The target is the replicative helicase inhibitor G39P N-terminal domain-containing protein from Erysipelotrichales.

Target sequence: MEKTEILEILNFMKIVYQGRKIDDSDETIATWKMMFDEYSKNEVLSSIKRLVKKSKYVPSIHEILEEAEKSFTVERMVRKDCIIIHVRFHDQLIPFKFKTKDEAMKLIEILRANPSREDIMLCHEQNTRLYAPFAEAIYINQSDRDEFEKRKRTEYFAMKLKEKERGNENGN

Starting minibinder: MKEKLAEFLYDILEFLNILKYAVLKKFPDASDKIKRKIRRFFVKKQEIVMKLLYKIDENAGGEKFN

This is the structural model for those sequences.
């Protein structure tokens, strides 16, 4: 992020935090450039806009970074044979595919509640069946969760099978 | 024409995710900082494609939650 973009953000903060001192020294700009190196102007501005609605106090750089990392946007497209909902984080674009509008709207309602990144990744587990080859390419964090849920389901079915085996032993 | 271009751009978004995970798979021992930079590089490319999609496909749209 460039010096001019940082100055634009600091000027925005001066406007929305009226009566608060907002430092725009060269040292402050250099610190922002270092701390927000991987972030765009829009990511940082969006985070500040959300934070100003939650608190009258000027946020620290740490608070802005936390807000930017947990935040997501939702982008929808309608293709010929499916509906795709993209959930975009700072470092991921997570695709959800649905065959029907009703299924896609269920995800939209979940997303409107502002769920955590973990919860969004769990919702993605249900969607991966439609994109098995693509899902395998995405799975670096989700495969651990898929394996956990599959293990729980496998343990349940194994318990049910053992109950039937005990009944069969008695029938002998 | 615009519909075919839009479908091609959506396919590019999917391909970029596949390529990202292929690269991350080749470097499993990379630090978390390096892995974040790799993921961010691909998301930056996807952002460019998304901006093009907003200009061409009237069915594409962002909704902000929060």

All structures and binding effects described here were computed, and none was measured.

The first variant combined Leu13Phe, Gln46Lys and Glu63Ile, and was predicted to diminish binding sharply. Binder Leu13 and Gln46 had both lain near target Leu93, while Glu63 made a backbone hydrogen bond with target Val74. The variant could not be placed reliably, so its contacts offered no explanation, and the starting sequence remained the working design.

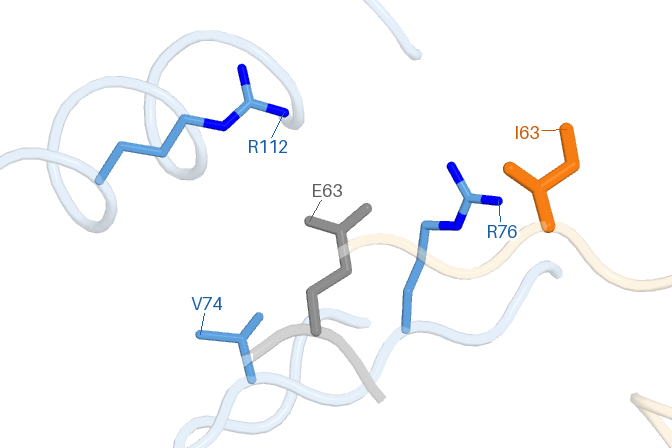
Glu63Ile overlaid on the earlier pose, with the old side chain gray, the new one orange, and target Val74, Arg76 and Arg112 blue. Only one of the repeated predictions is pictured each time, with dashes for its possible hydrogen bonds; the description keeps to bonds found in a majority of the models.

Tyr10Glu, Asn17Glu and Arg40Lys were expected to reduce affinity greatly, and were dropped. Binder Tyr10 had rested against target Met77 and Arg79, Asn17 had hydrogen-bonded to the target's Leu93 backbone, and Arg40 had engaged target Glu43 and His90. No dependable pose emerged, though losing an aromatic ring and arginine's broad hydrogen-bonding group may have contributed.

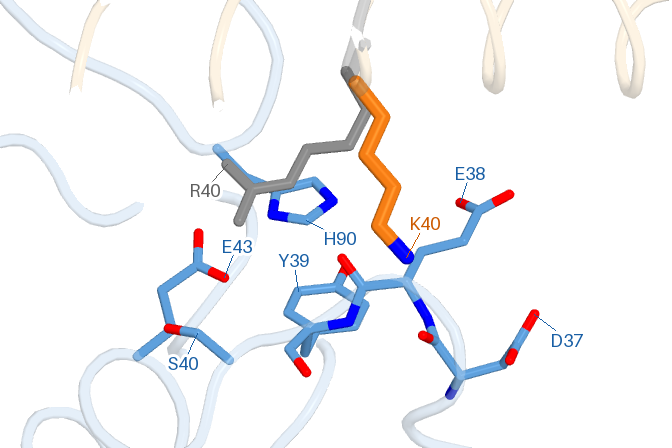
Arg40Lys overlaid on the earlier pose, near target Glu38, Glu43 and His90.

With Asn17His, Asp29Asn and Gly61Thr, the modelled interaction got stronger. Binder His17 kept the bond to the target's Leu93 backbone, and its ring also reached target Pro95 and His124, hydrogen-bonding to the latter. Position 29 made no lasting contact either way, and Thr61 lost glycine's backbone bond to target Arg76 as the binder shifted. Histidine's wider reach was a plausible, though untested, source of the gain. All three swaps entered the working design.

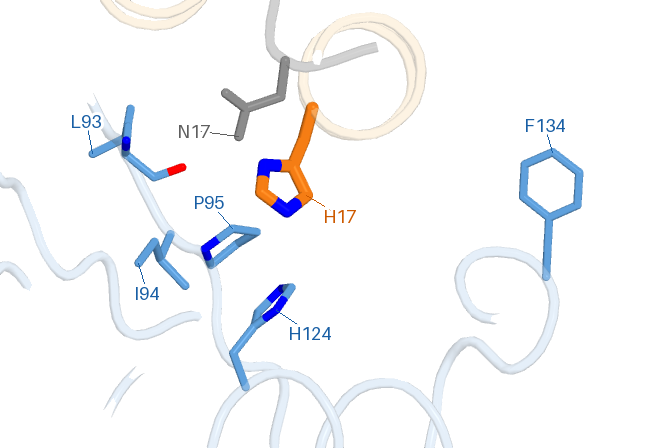
Asn17His beside target Leu93, Pro95 and His124.

A variant carrying Arg40Ser, Val43Asn and Phe65Ile was expected to be a much weaker binder and was set aside. In the working design, Arg40 bonded to target Glu38 and His90, Val43 lay against target Gln92 and Leu93, and Phe65 covered target Val74, Arg76 and Ile108. Shorter or more polar side chains may have served these sites poorly, but there was no trustworthy pose to check.

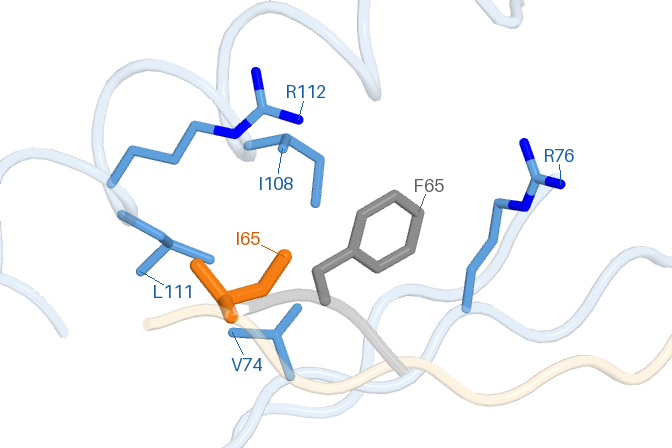
Phe65Ile overlaid on the earlier pose, near target Val74, Ile108 and Leu111.

Arg36Ile, Arg39Lys and Phe65Met proved inferior by the score and were not kept. Binder Arg36 had formed a salt bridge with target Glu69, whereas isoleucine found no steady partner. Lys39 still touched target Asp91 but lacked arginine's salt bridge to it. Met65 settled among target Phe72, Val74, Ile108, Leu111 and Arg112, so the lost charge pairs seemed the likelier cost.

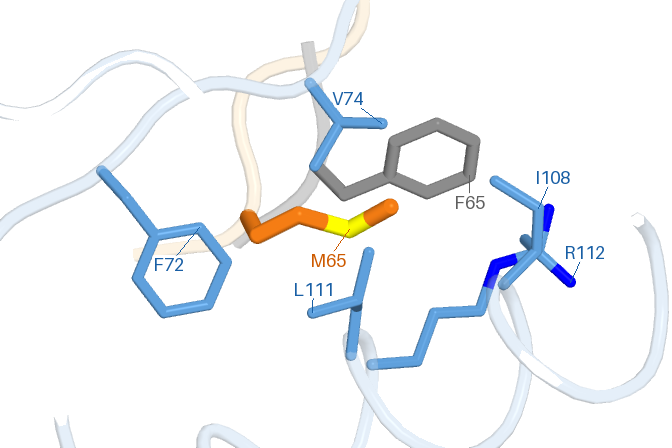
Phe65Met among target Phe72, Val74, Ile108 and Leu111, with the old binder overlaid on the new pose.

The modelled interaction got far weaker with His17Asn, Arg39Ile and Phe65Tyr, leaving the working design unchanged. Back as asparagine, binder position 17 touched only target Pro95, without histidine's bonds to Leu93 and His124. Ile39 could not pair with target Asp91, and Tyr65 moved its backbone bond from target Val74 to Phe72. Because the whole pose shifted too, no single swap could be blamed.

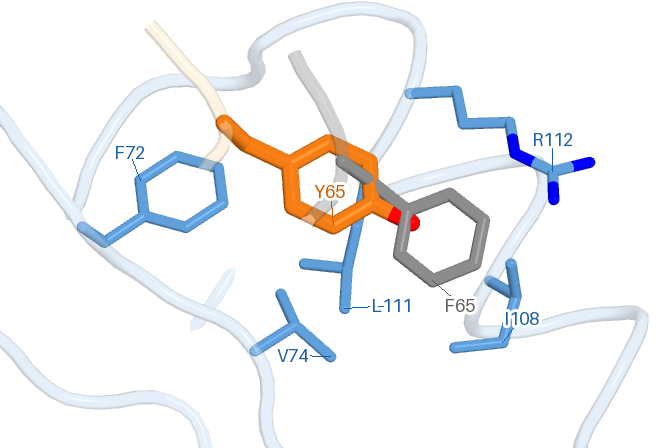
Phe65Tyr near target Phe72, Val74 and Leu111, with the old binder overlaid on the new pose.

Lys37Arg with Glu47Tyr was predicted to diminish binding, and the pair was discarded. Binder position 37 only grazed target Glu38 as lysine and held no contact as arginine. Glu47 had formed a salt bridge with target Arg88, which tyrosine merely leaned against. This suggested that Arg88 was better met by an acid than by a neutral ring.

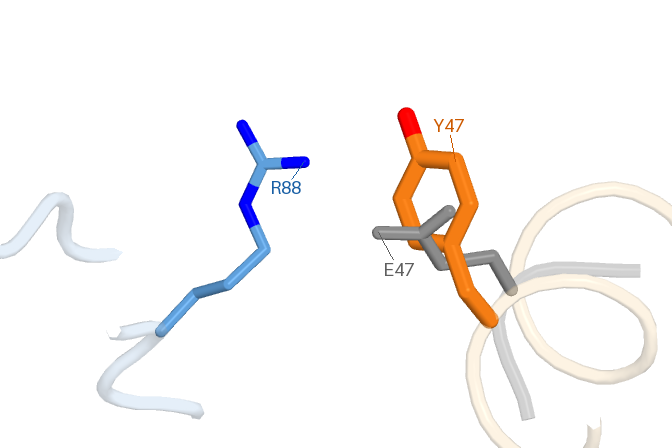
Glu47Tyr next to target Arg88.

Val43Lys and Ala60Val left predicted affinity about the same. Binder Lys43 stretched along the target's Arg88 to Gln92 and hydrogen-bonded to the Phe89 and His90 backbone, but gave up valine's contact with Leu93. Val60 met target Met77 more fully than alanine had. Meanwhile binder Lys20 and Tyr21 lost hydrogen bonds, perhaps offsetting the additions, and the working design stood.

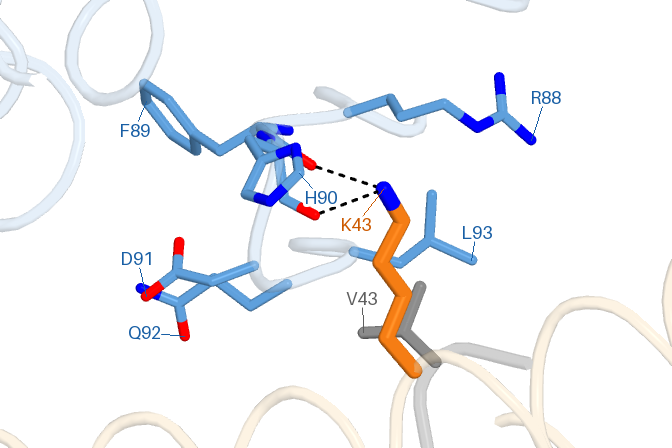
Val43Lys along target Arg88, Phe89, His90, Asp91 and Gln92.

Pairing Met50Ile with Ala60Val was expected to enhance affinity. Binder Ile50 kept methionine's contacts with target Met77 and Leu93 while losing His86, and Val60 again lay against Met77. The pose shifted, bringing binder Leu13 onto Met77 as well and Arg36 into a salt bridge with target Glu38, although His17 left target His124. A snugger nonpolar cluster around Met77 may have helped. Val60 had brought no net gain alongside Lys43, so its own share was uncertain. Both swaps were carried forward.

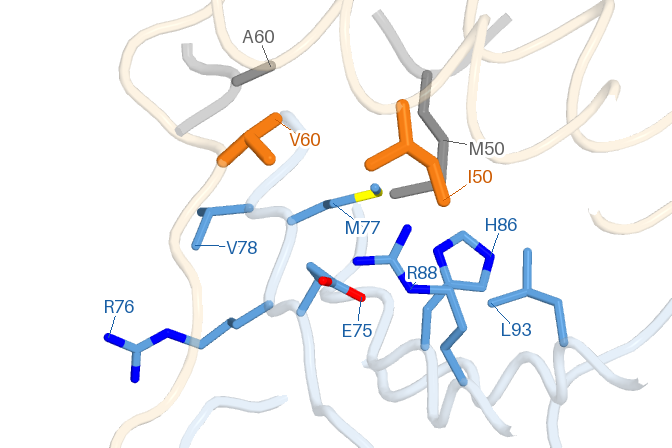
Met50Ile and Ala60Val around target Met77, His86 and Leu93.

Glu14Met and Arg39Phe gave a variant that was far inferior by the score, and it was abandoned. Binder position 14 traded contact with target Phe134 for Pro95. Arg39 had held target Asp91 through both a salt bridge and a backbone hydrogen bond, while phenylalanine hardly reached it. Removing the positive charge near target Arg117 evidently did not compensate for the combined losses.

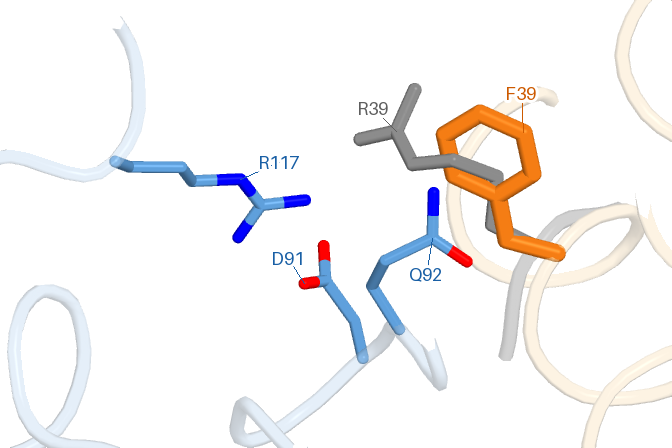
Arg39Phe near target Asp91, Gln92 and Arg117.

Together, Lys25Phe, Val43Leu and Glu63Ile were predicted to boost binding. Binder Lys25 had only brushed target Ile138, whereas Phe25 rested on target Gln142. The longer Leu43 added target Leu93 to its contacts with Asp91 and Gln92. Ile63 gave up a salt bridge with target Arg76 but still lay against it and kept the backbone bond to Val74. Added nonpolar contact probably outweighed that loss, and this became the working design. Glu63Ile had also been in the first variant, a reminder that a poor combination need not condemn each member.

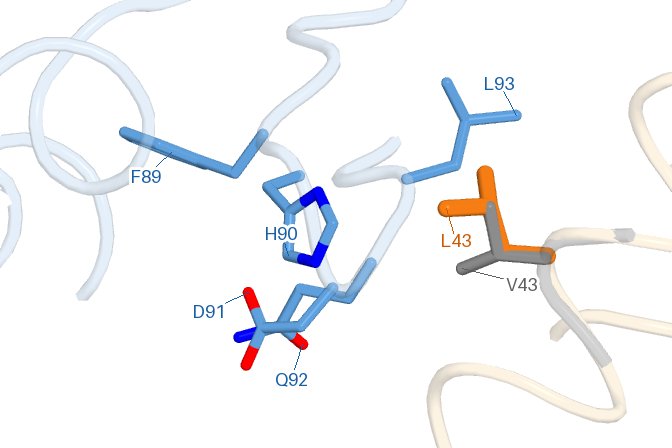
Val43Leu against target Asp91, Gln92 and Leu93.

Leu13Arg, Glu14Arg and Ile18Leu were expected to reduce affinity severely and went no further. Binder Leu13 had contacted target Met77 and His86, Glu14 had paired with target Lys97, and Ile18 had touched target Phe134 and Ala135. The placement was too uncertain to interpret, but one arginine probably brought charge into a nonpolar cluster while the other faced a like charge.

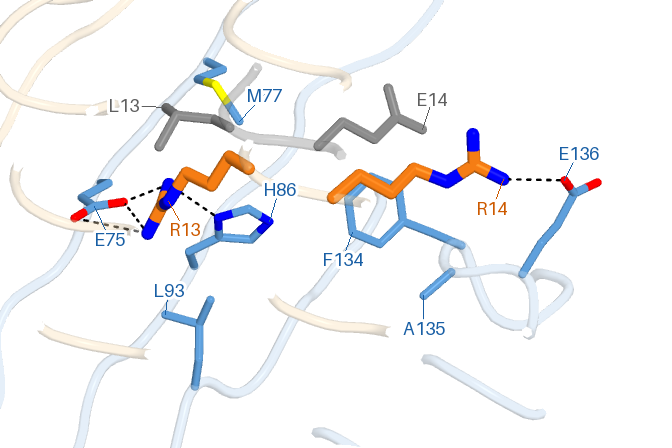
Leu13Arg and Glu14Arg near target Met77, His86 and Phe134.

A much weaker binder was expected from Arg39His, Glu47Trp and Asn59Trp, so the working design stayed. Binder Arg39 had lain against target Gln92, Glu47 had paired with target Arg88, and Asn59 had made a backbone bond with target Val78. No convincing pose was found. As with tyrosine earlier, a ring at position 47 removed the acid facing Arg88, though two bulky tryptophans might also have crowded the interface.

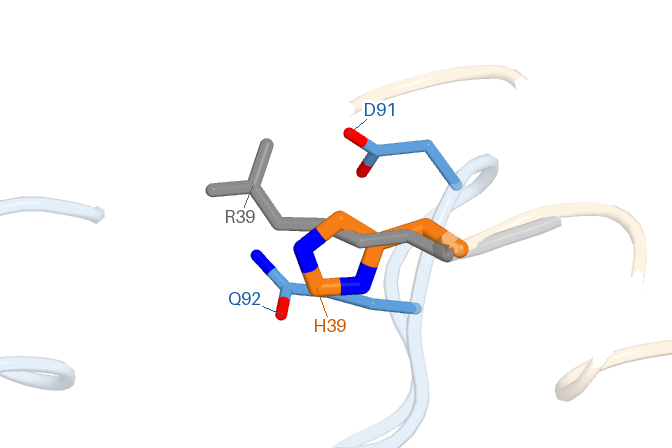
Arg39His overlaid on the earlier pose, beside target Asp91 and Gln92.

Glu14Gln with Phe25Leu made no appreciable difference to the modelled interaction and was not adopted. Binder Gln14 lost the salt bridge to target Lys97 and only skimmed Ala135, while Leu25 lost phenylalanine's contact with target Gln142. Neither contact therefore appeared essential, which hinted that Phe25 had not been the main source of the earlier gain.

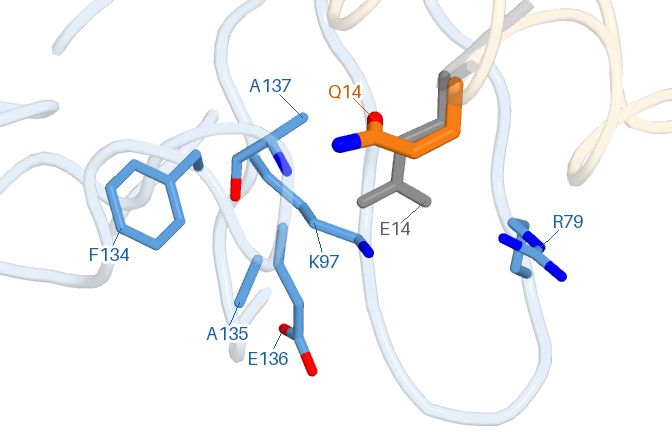
Glu14Gln near target Lys97, Phe134 and Ala135.

For Glu7Asn, Asp11Phe and Leu43Pro, the prediction was greatly diminished binding, and the swaps were rejected. Binder Glu7 and Asp11 had both formed salt bridges with target Arg79, and Leu43 had covered target Asp91, Gln92 and Leu93. The variant had no reliable placement. Removing both acids could have been costly, as could putting proline, which disrupts helical hydrogen bonding, inside the second helix.

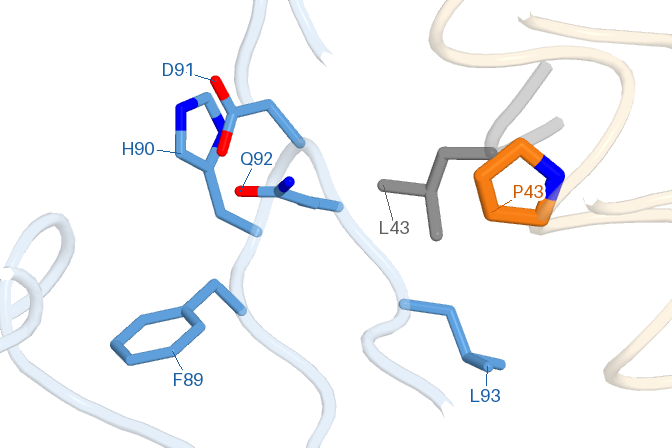
Leu43Pro beside target Asp91, Gln92 and Leu93.

The variant with Tyr10Ala, Tyr21Lys and Arg39Lys was markedly inferior by the score and was not retained. Binder Ala10 still touched target Met77 and Arg79, though with a far smaller side chain. Tyr21 had hydrogen-bonded to target His124 and lain against Tyr139, while lysine scarcely reached His124 and Thr128. Lys39 reproduced arginine's contacts, so the two missing rings were the likelier cause, along with binder His17 and Lys20 letting go of target Leu93.

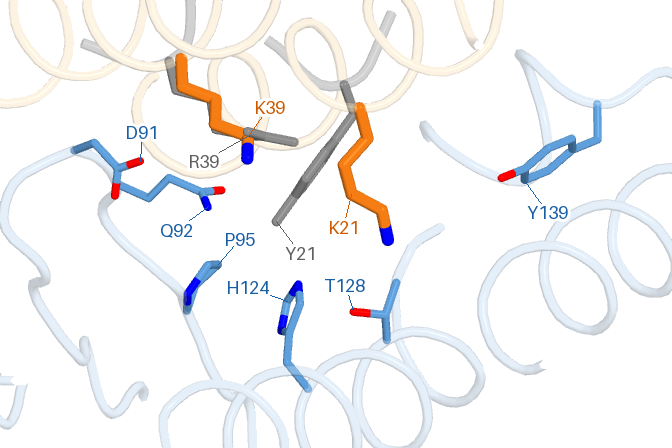
Tyr21Lys and Arg39Lys, with target Gln92, His124, Thr128 and Tyr139.

Under Leu43Ser, Asn59Gln and Ile63Asp, the modelled interaction became much weaker, and the working design was kept. Binder Ser43 touched only target Gln92, losing Asp91 and Leu93. Gln59 lost the backbone bond to target Val78. Asp63 kept its backbone bond to target Val74 and gained a salt bridge with Arg76, but lacked isoleucine's close fit against both. The new charge pair apparently could not make up for so much lost contact.

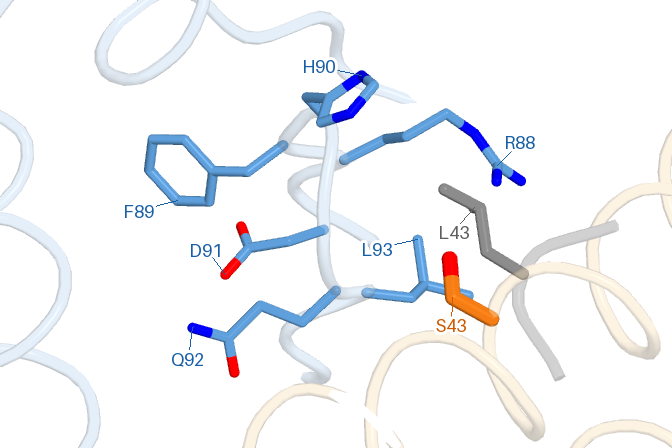
Leu43Ser near target Asp91, Gln92 and Leu93.

The best design overall carried Asn17His, Lys25Phe, Asp29Asn, Val43Leu, Met50Ile, Ala60Val, Gly61Thr and Glu63Ile. It had a confidently modelled interface and was expected to be a far stronger binder than the starting design.

Final sequence: MKEKLAEFLYDILEFLHILKYAVLFKFPNASDKIKRKIRRFFLKKQEIVIKLLYKIDENVTGIKFN

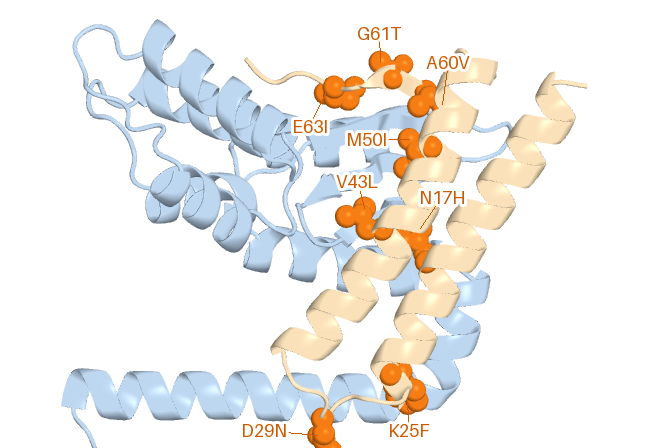
The final complex, with the target pale blue, the binder pale orange and side chains that differ from the start as orange spheres.

The predictions favored a nonpolar center, with binder Tyr10, Leu13, Ile50 and Val60 around target Met77, and Leu43 and His17 against target Leu93. Beside it, binder positions 59, 61 and 63 hydrogen-bonded through their backbone to the target strand from Val74 to Val78. Isoleucine suited position 63, and Phe65 covered the patch formed by target Val74, Ile108 and Leu111. On the first helix, His17 and Tyr21 offered rings that could also hydrogen-bond, to target His86 and His124 respectively.

Around this center, the predictions favored complementary charges: acids at binder positions 7 and 11 for target Arg79, an acid at 47 for target Arg88, and arginines at 36 and 40 for the region of target Glu38, His90 and Asp91. Every variant that replaced binder Arg39 fared worse, although its contacts did not always say why. Positions 14 and 25 tolerated glutamine and leucine.

The predictions disfavored variants that removed the binder's tyrosines at 10 or 21, put a ring at 47, charged position 13, or placed a small polar residue or proline at 43. Since every swap was tested in company, these preferences remained inferences from combinations.